# Minibinder design against an NAD(P)H-dependent oxidoreductase

The target is an NAD(P)H-dependent oxidoreductase from Eubacteriales incertae sedis.

Target sequence: MNILVLNASPKGKNSATVQTALYLQALHPEHTFTFLPVGQRIKSYESDFTPVRQALEQADLVLFCYPVYTFIAPYQLHRLMELIAADGVDLSGKFASQITTSKHFYDVTAHRYVEENCLDFGMKVIRGLSADMEDLLQEKGQQEARMFFDQLIFSCAHGPFVTPSPKAPHHPPRLYQSSLSPRSQKPGER

Starting binder sequence: MLNLTPEELIEAMKALTKKAKADPGDAPYSPDYQKLVELMKALFDYFEDDEDALEEIIEEIEEAVA

A model of the two together, with the target as the first chain:
């Protein structure tokens, strides 16, 4: 399968979720993994979405990798979803899943946000992995990642997965628009 | 509100996170949730992707609302 990893972590390659995806890539040479540094490049992708659109078009499975901050996904992930919606790229029938980390904080709302947006895009949604950062450094966490990926690939071929309802209410696209002025983005002079 | 200090942003995020956890409403689509995303963006813009500073600040917020 062609697997697109959308790294929405602001830490880039240093994120535990992307290191988990790199670990899975090393174990699975039968799959093609493409990584996009969305968290570090979100402002560039606002200006030119073409690299993300092209990667999305080629993917069979899109894997969102991000940390849960407080109880929400990072703003970069929210902005990514808004950019995908505004672009109108056809994702119908492609698979979506996610890998997240948190420090024992509530992550159900972040997973719901990604799942519901992917369903609105016409994607087939498979349950993600909720990982603890410290567990990923240990054999137990690595075993959970391996089991997750095997189940994910099985679900792509045989189910189960959630499909969009043709009559489900669409959530209106929420285009990110800051209520703060550009000056408030850097309080004071800088 | 146009010239929030980092300390004011952090305190606003703590207060809003507590409020949103206590009454989630239609999260992730509620007004409180949307505002929290905007405050998080402002915090990231202030620190210009200083990953270590941002992670410490996020931990401070999480500990205050745990």
């Amino acid at each position: 399968m062609n697997i697109l990893v959308l790294n929405a972590s602001p830490k880039g390659k240093n994120s535990a979720t992307v290191q988990t995806a790199l670990y899975l890539q090393a174990l699975h040479p039968e799959h093609t993994f493409t990584f996009l540094p969305v968290g570090q490049r979100i402002k560039s992708y606002e200006s030119d979405f073409t690299p993300v659109r092209q990667a999305l078009e080629q993917a069979d499975l899109v894997l969102f990798c991000y940390p849960v901050y407080t109880f929400i996904a990072p703003y970069q992930l929210h902005r990514l979803m808004e950019l995908i919606a505004a672009d109108g790229v056809d994702l119908s029938g492609k698979f979506a899943s996610q890998i997240t980390t948190s420090k024992h904080f509530y992550d159900v709302t972040a997973h719901r946000y990604v799942e519901e947006n992917c369903l609105d895009f016409g994607m087939k949604v498979i349950r993600g992995l909720s990982a603890d950062m410290e567990d990923l450094l240990q054999e137990k966490g690595q075993q959970e990642a391996r089991m997750f990926f095997d189940q994910l690939i099985f679900s792509c071929a045989h189910g189960p997965f959630v499909t969009p309802s043709p009559k489900a209410p669409h959530h209106p696209p929420r285009l990110y628009q800051s209520s703060l002025s550009p000056r408030s983005q850097k309080p004071g002079e800088r | 509100m146009l010239n929030l200090t980092p300390e004011e942003l952090i305190e606003a995020m703590k207060a809003l996170t507590k409020k949103a956890k206590a009454d989630p409403g239609d999260a992730p689509y509620s007004p409180d949730y949307q505002k929290l995303v905007e405050l998080m963006k402002a915090l990231f813009d202030y620190f210009e992707d200083d990953e270590d500073a941002l992670e410490e600040i996020i931990e401070e917020i999480e500990e205050a609302v745990a």

All structures and binding effects described here are computational predictions, and none has been measured in the laboratory.

## Asp45 to Ile

With Asp45 in the binder's second helix mutated to Ile, predicted binding is diminished. The aspartate forms a salt bridge with the target's Lys43, whereas the uncharged isoleucine rests against the target's Pro182. New contacts from elsewhere on the binder to the target's Leu180 and Pro182 apparently do not make up for the lost charge pair. Asp45 stays.

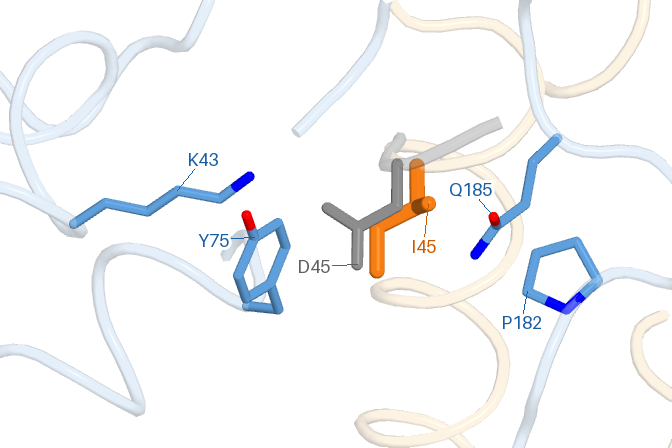
Asp45 to Ile, with the old side chain in gray, the new one in orange, and target residues including Lys43 and Pro182 in blue. Only one of the repeated predictions is pictured each time, with dashes for its possible hydrogen bonds; the description keeps to bonds found in a majority of the models.

## Lys41 to Leu

The computed verdict on Lys41 to Leu, also in the second helix, is reduced binding. Lysine lies against the target's Tyr75 and Tyr176. Leucine keeps Tyr75 but trades Tyr176 for Ser178. The long, flexible lysine may fit along these aromatic rings better than a shorter, branched side chain, and it is retained.

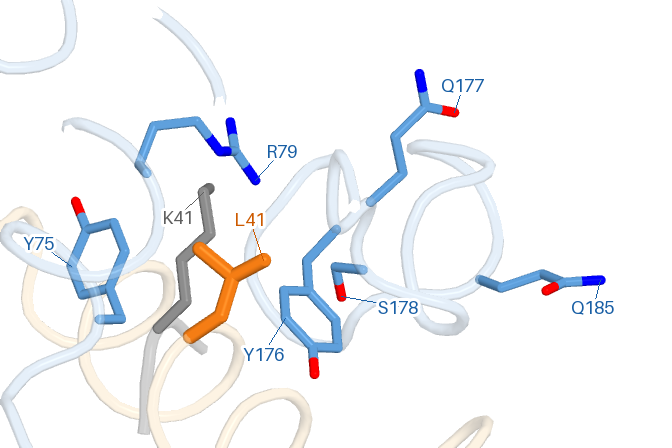
Lys41 to Leu, with the target's Tyr75, Tyr176 and Ser178.

## Pro28 to Leu

Modelled in complex with the target, the Pro28 to Leu variant appears to be a stronger binder. Proline, in the loop between the first two helices, touches the target's Thr109, Arg112 and Tyr113. Leucine keeps only Arg112 and Tyr113, and the binder's Ala27 loses a backbone hydrogen bond to Arg112, while its Thr17 gains contact with the target's Phe105.

These contacts do not readily explain the gain, though leucine may fit the tyrosine ring and the arginine's hydrocarbon stem more snugly. This becomes the best design so far, and Leu28 is carried forward.

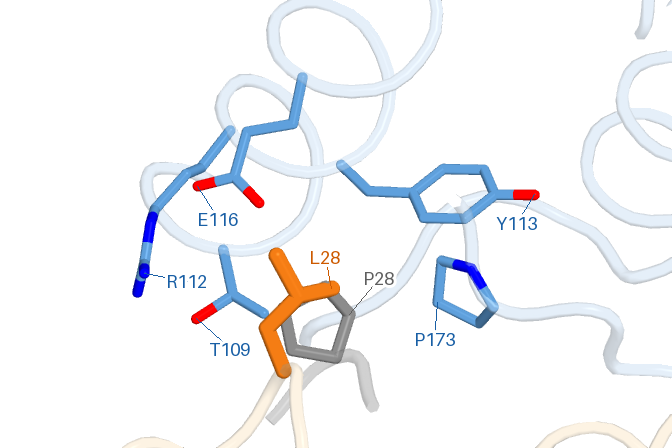
Pro28 to Leu, with the target's Thr109, Arg112 and Tyr113.

## Pro24 to Leu

The Pro24 to Leu mutation, in the same loop, is predicted to leave affinity about unchanged. Proline makes no lasting contact with the target, while leucine meets the target's Phe71 and hydrogen-bonds through the backbone to Thr109. The target's Arg112 gains a backbone hydrogen bond with the binder's Gly25 but loses its salt bridge to Asp26. Gains and losses may cancel, and Pro24 stays.

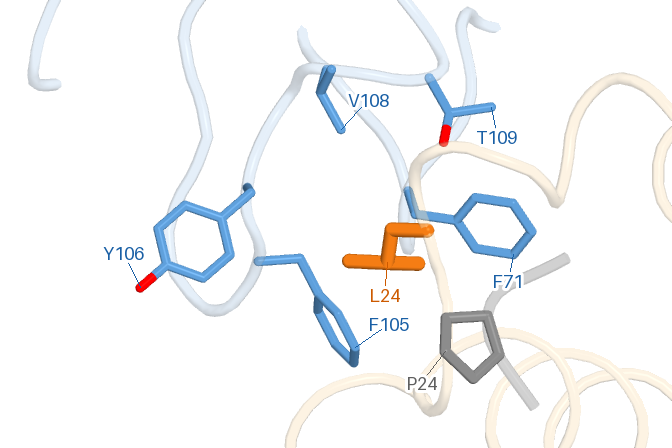
Pro24 to Leu, with the old binder superimposed on the new pose near the target's Phe71 and Thr109.

## Glu48 to Asp

The Glu48 to Asp variant is computed to be inconsequential for binding. In this comparison, neither side chain engages the target consistently from its place in the loop after the second helix. Shortening it while keeping the charge probably disturbs little. Glu48 is kept.

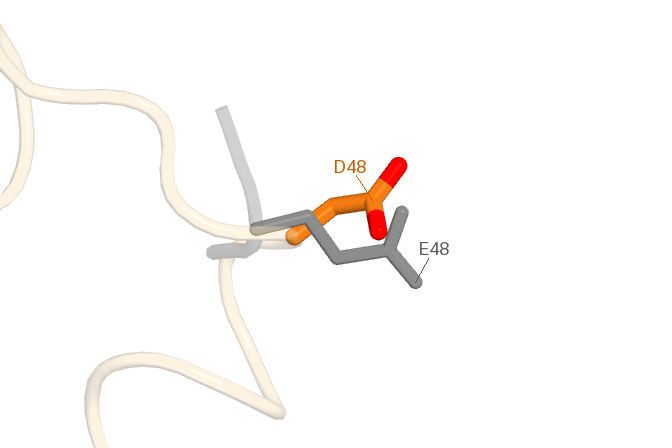
Glu48 to Asp, with no target residue near enough to be drawn.

## Glu63 to Ile

The binder bearing Glu63 to Ile, in the third helix, is predicted to perform like the best design so far. Glutamate only grazes the target's His104, and isoleucine settles against it more fully, while the binder's Asp26 loses its salt bridge with the target's Arg112. The added nonpolar contact brings no evident net benefit, so Glu63 stays.

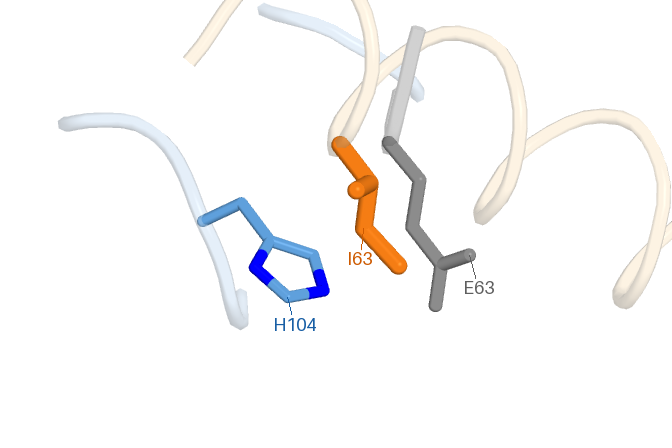
Glu63 to Ile, beside the target's His104.

## Met40 to Gly

Mutating Met40 to Gly in the second helix diminishes predicted binding. Methionine reaches into a largely hydrophobic patch formed by the target's Tyr69, Ile72, Pro74 and Tyr75. Glycine has no side chain and loses hold of this patch. It probably leaves a gap in the interface and may also loosen the helix, so the mutation is dropped.

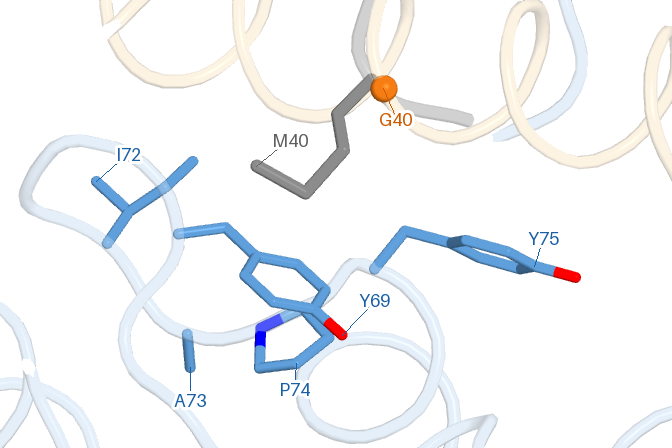
Met40 to Gly, with the target's Tyr69, Ile72, Pro74 and Tyr75.

## Ala66 to Ile

For Ala66 to Ile, at the binder's C-terminus, the predicted verdict is essentially unchanged binding. Alanine brushes the target's His104 and Phe105, and isoleucine makes fuller contact with His104. A chain end is often mobile, which may limit what this contact is worth. Ala66 remains.

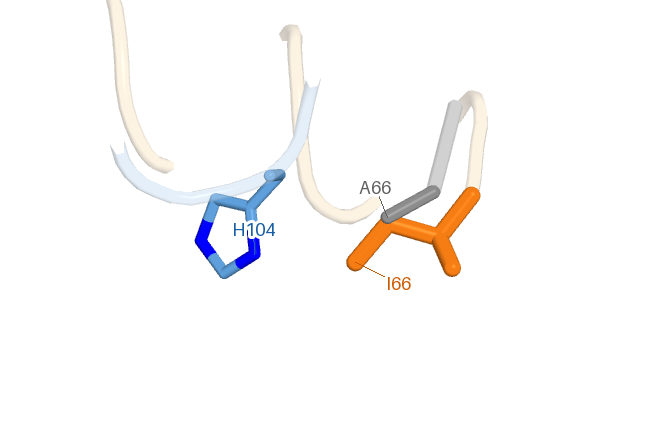
Ala66 to Ile, next to the target's His104.

## Glu62 to Lys

The Glu62 to Lys variant, modelled with the target, looks like a far weaker binder. From the third helix, glutamate hydrogen-bonds to the backbone of the target's Thr70 and lies against Thr70, His104 and Phe105. Lysine bonds instead to the backbone of Ser102 and keeps only Phe105 of the old partners. The binder's Thr17 also loses the target's Thr70, and Asp26 loses its salt bridge to Arg112.

A carboxylate can accept a hydrogen bond from a backbone NH, which lysine's charged amino group cannot do. Losing that anchor at Thr70 is a likely cause of the large drop. Glu62 is retained.

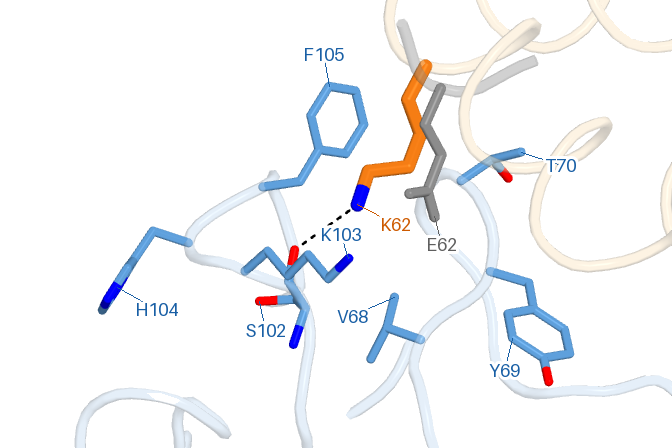
Glu62 to Lys, with the target's Thr70, Ser102, His104 and Phe105.

## Met1 to Val

The Met1 to Val mutation is expected to spare affinity for the target. The binder's N-terminal methionine skims the target's Ser179 and Leu180, while valine sits against Ser179. This chain end seems to contribute little with either residue, and Met1 stays.

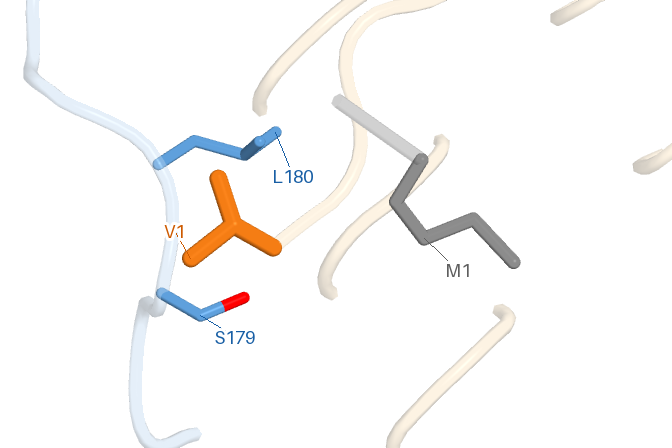
Met1 to Val, with the old binder overlaid on the new pose beside the target's Ser179 and Leu180.

## Tyr33 to Trp

Tyr33 to Trp, in the second helix, is computed to be detrimental to binding. Tyrosine nestles among the target's Phe71, Ile72, His78 and Tyr113 and hydrogen-bonds to His78. Tryptophan reaches Tyr176 but gives up Ile72 and the hydrogen bond. The binder's Val37 and Met40 also lose contact with the target's Tyr75 and Pro74, respectively, and its Tyr29 loses a hydrogen bond to Glu116.

The site seems to suit tyrosine's size and hydroxyl group, with the larger ring unsettling its neighbors. Tyr33 is kept.

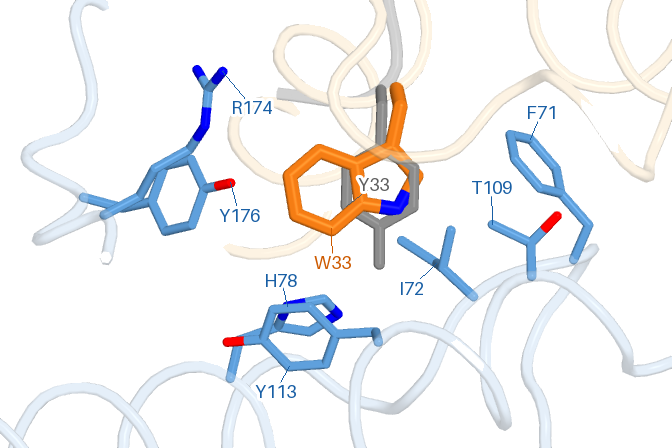
Tyr33 to Trp, with the target's Phe71, Ile72, His78, Tyr113 and Tyr176.

## Ala66 to Val

The binder carrying Ala66 to Val is predicted to match the best design so far. Like isoleucine, valine turns alanine's glancing contact with the target's His104 into a closer one. Neither branched side chain helps, which suggests that the C-terminus is peripheral to binding. Alanine stays.

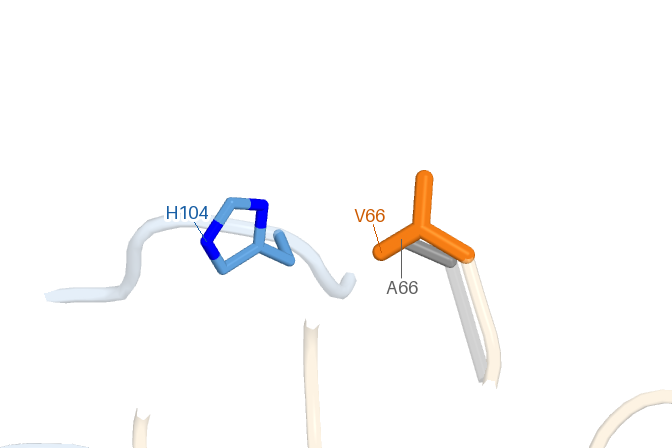
Ala66 to Val, next to the target's His104.

## Tyr29 to Leu

With Tyr29 mutated to Leu in the loop before the second helix, predicted binding is preserved. Tyrosine hydrogen-bonds to the target's Glu116 and His170, whereas leucine only brushes His170. Meanwhile the binder's Tyr33 gains contact with the target's Pro173, and Gln34 bonds to the backbone of the target's Arg174. These may compensate, or the original bonds may be worth little. Tyr29 remains.

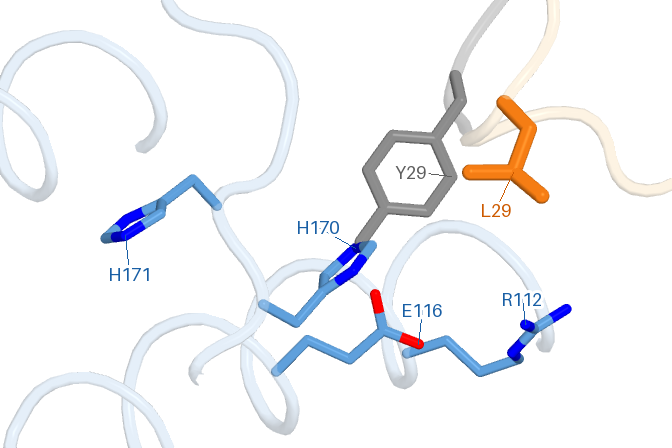
Tyr29 to Leu, with the target's Glu116 and His170.

## Thr17 to Ala

The modelled verdict on Thr17 to Ala, in the first helix, is reduced binding. Threonine touches the target's Thr70, Phe71 and Phe105, but alanine reaches only Thr70. The binder's Glu62 also slips away from the target's His104 and Phe105. Threonine's extra bulk probably helps fill the space beside the phenylalanine rings, and it is retained.

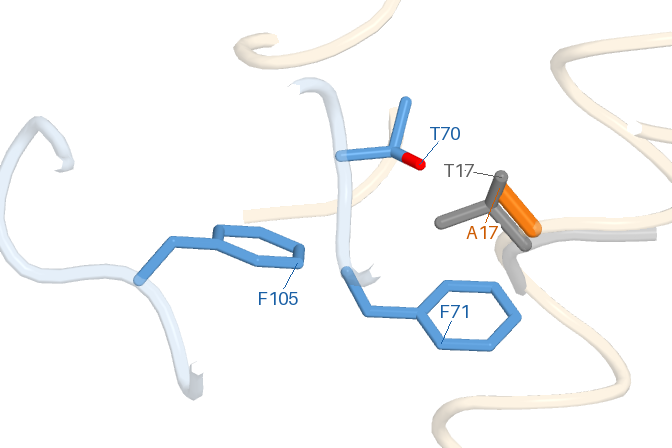
Thr17 to Ala, with the target's Thr70, Phe71 and Phe105.

## Glu63 to Asp

In the modelled complex, the Glu63 to Asp variant seems no different as a binder. A faint contact with the target's His104 gives way to an equally faint one with Lys103, and the binder's Glu62 loses touch with the target's Phe105. Position 63 tolerates both aspartate and isoleucine, as might be expected at the rim of an interface. Glu63 stays.

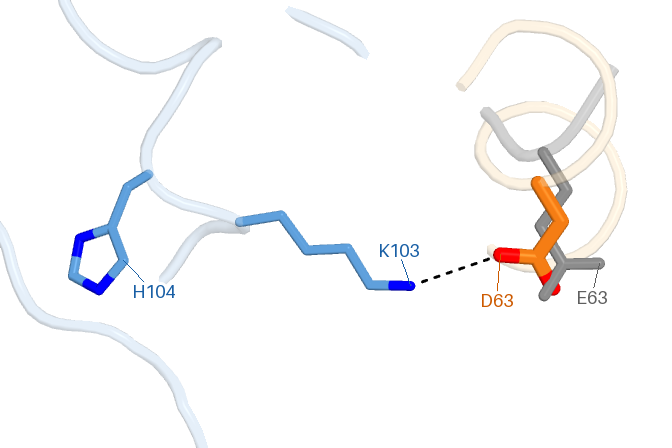
Glu63 to Asp, with the target's Lys103 and His104.

## Glu55 to Lys

The Glu55 to Lys mutation, in the third helix, is predicted to compromise affinity. Glutamate forms a salt bridge with the target's Lys11, while lysine finds no stable partner and is probably repelled by the like charge. The binder's Thr17 and Glu62 also lose contact with the target's Phe105, and Glu62 with His104. Glu55 is kept.

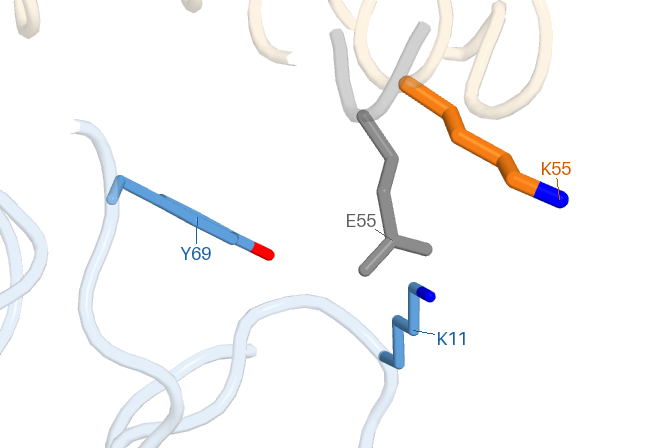
Glu55 to Lys, with the target's Lys11 and Tyr69.

## Leu28 to Phe

The Leu28 to Phe variant is computed to be detrimental to binding. Phenylalanine keeps leucine's contacts with the target's Arg112 and Tyr113 and extends to Glu116, so lost contacts do not account for the result. The rigid ring may be too bulky here, or poorly suited to lie beside a carboxylate. Leucine fares better than both proline and phenylalanine, and it stays.

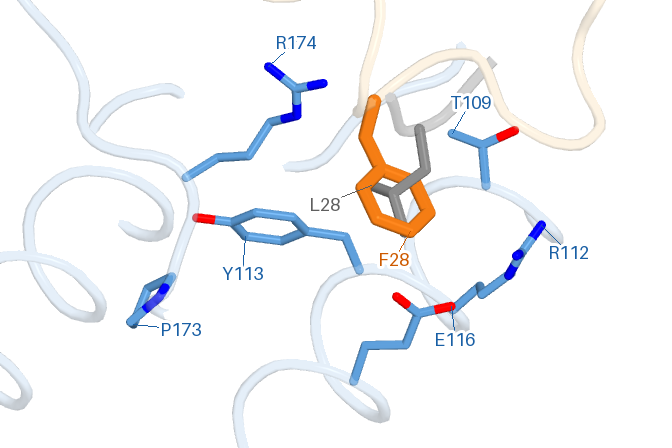
Leu28 to Phe, with the target's Arg112, Tyr113 and Glu116.

## Met40 to Trp

The binder bearing Met40 to Trp is predicted to outperform the best design so far. Tryptophan keeps methionine's contacts with the target's Tyr69 and Ile72, gives up Pro74 and Tyr75, and both touches and hydrogen-bonds to Thr70.

The whole binder shifts on the target. Its Lys21 now meets the target's Tyr106, Leu28 reaches Thr109, and Glu62 rests against Tyr69, while Thr17 leaves Phe105 and Glu62 loses its packing with Thr70 and His104. Given the loss with glycine, this site appears to reward a large hydrophobic side chain. The indole's hydrogen bond and the new pose may both contribute. Trp40 is carried forward.

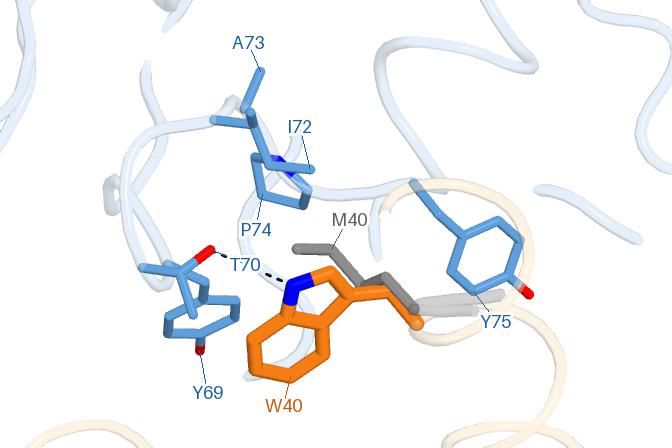
Met40 to Trp, with the target's Tyr69, Thr70, Ile72, Pro74 and Tyr75.

## The final design

The best design overall combines Pro28 to Leu with Met40 to Trp. It is predicted to bind far better than the starting binder, and its interface is modelled with confidence.

Final binder sequence: MLNLTPEELIEAMKALTKKAKADPGDALYSPDYQKLVELWKALFDYFEDDEDALEEIIEEIEEAVA

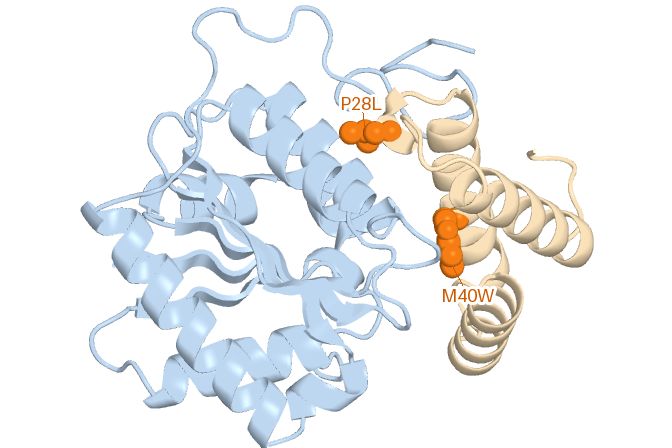
The final complex, with the target in pale blue, the binder in pale orange, and the Leu28 and Trp40 side chains as orange spheres.

## What this target wants from a binder

The predictions favor a binder that covers the target's Tyr69 to Ile72 loop and the adjoining Tyr75 and His78 with well-fitted hydrophobic side chains. On the binder, that means tryptophan at position 40, hydrogen-bonded to Thr70, and tyrosine at 33, hydrogen-bonded to His78. Leu36, Val37, Phe44 and Ile58 complete this surface, though they are untested. Leucine is preferred at 28, against the target's Arg112 and Tyr113, as are threonine over alanine at 17 and lysine over leucine at 41.

The predictions also favor acidic residues around this core. Glu62, bonded to the backbone of the target's Thr70, appears especially important. Asp45 pairs with the target's Lys43, and Glu55 is preferred over lysine near the target's Lys11, although that salt bridge is not seen in the final model.

The changes predicted to be worth avoiding are reversing the charge at binder positions 55 or 62, removing it at 45, cutting back the side chain at 17 or 40, and putting a larger ring at 28 or 33. The mutations tried at 1, 24, 29, 48, 63 and 66 make little computed difference, even where they add a contact.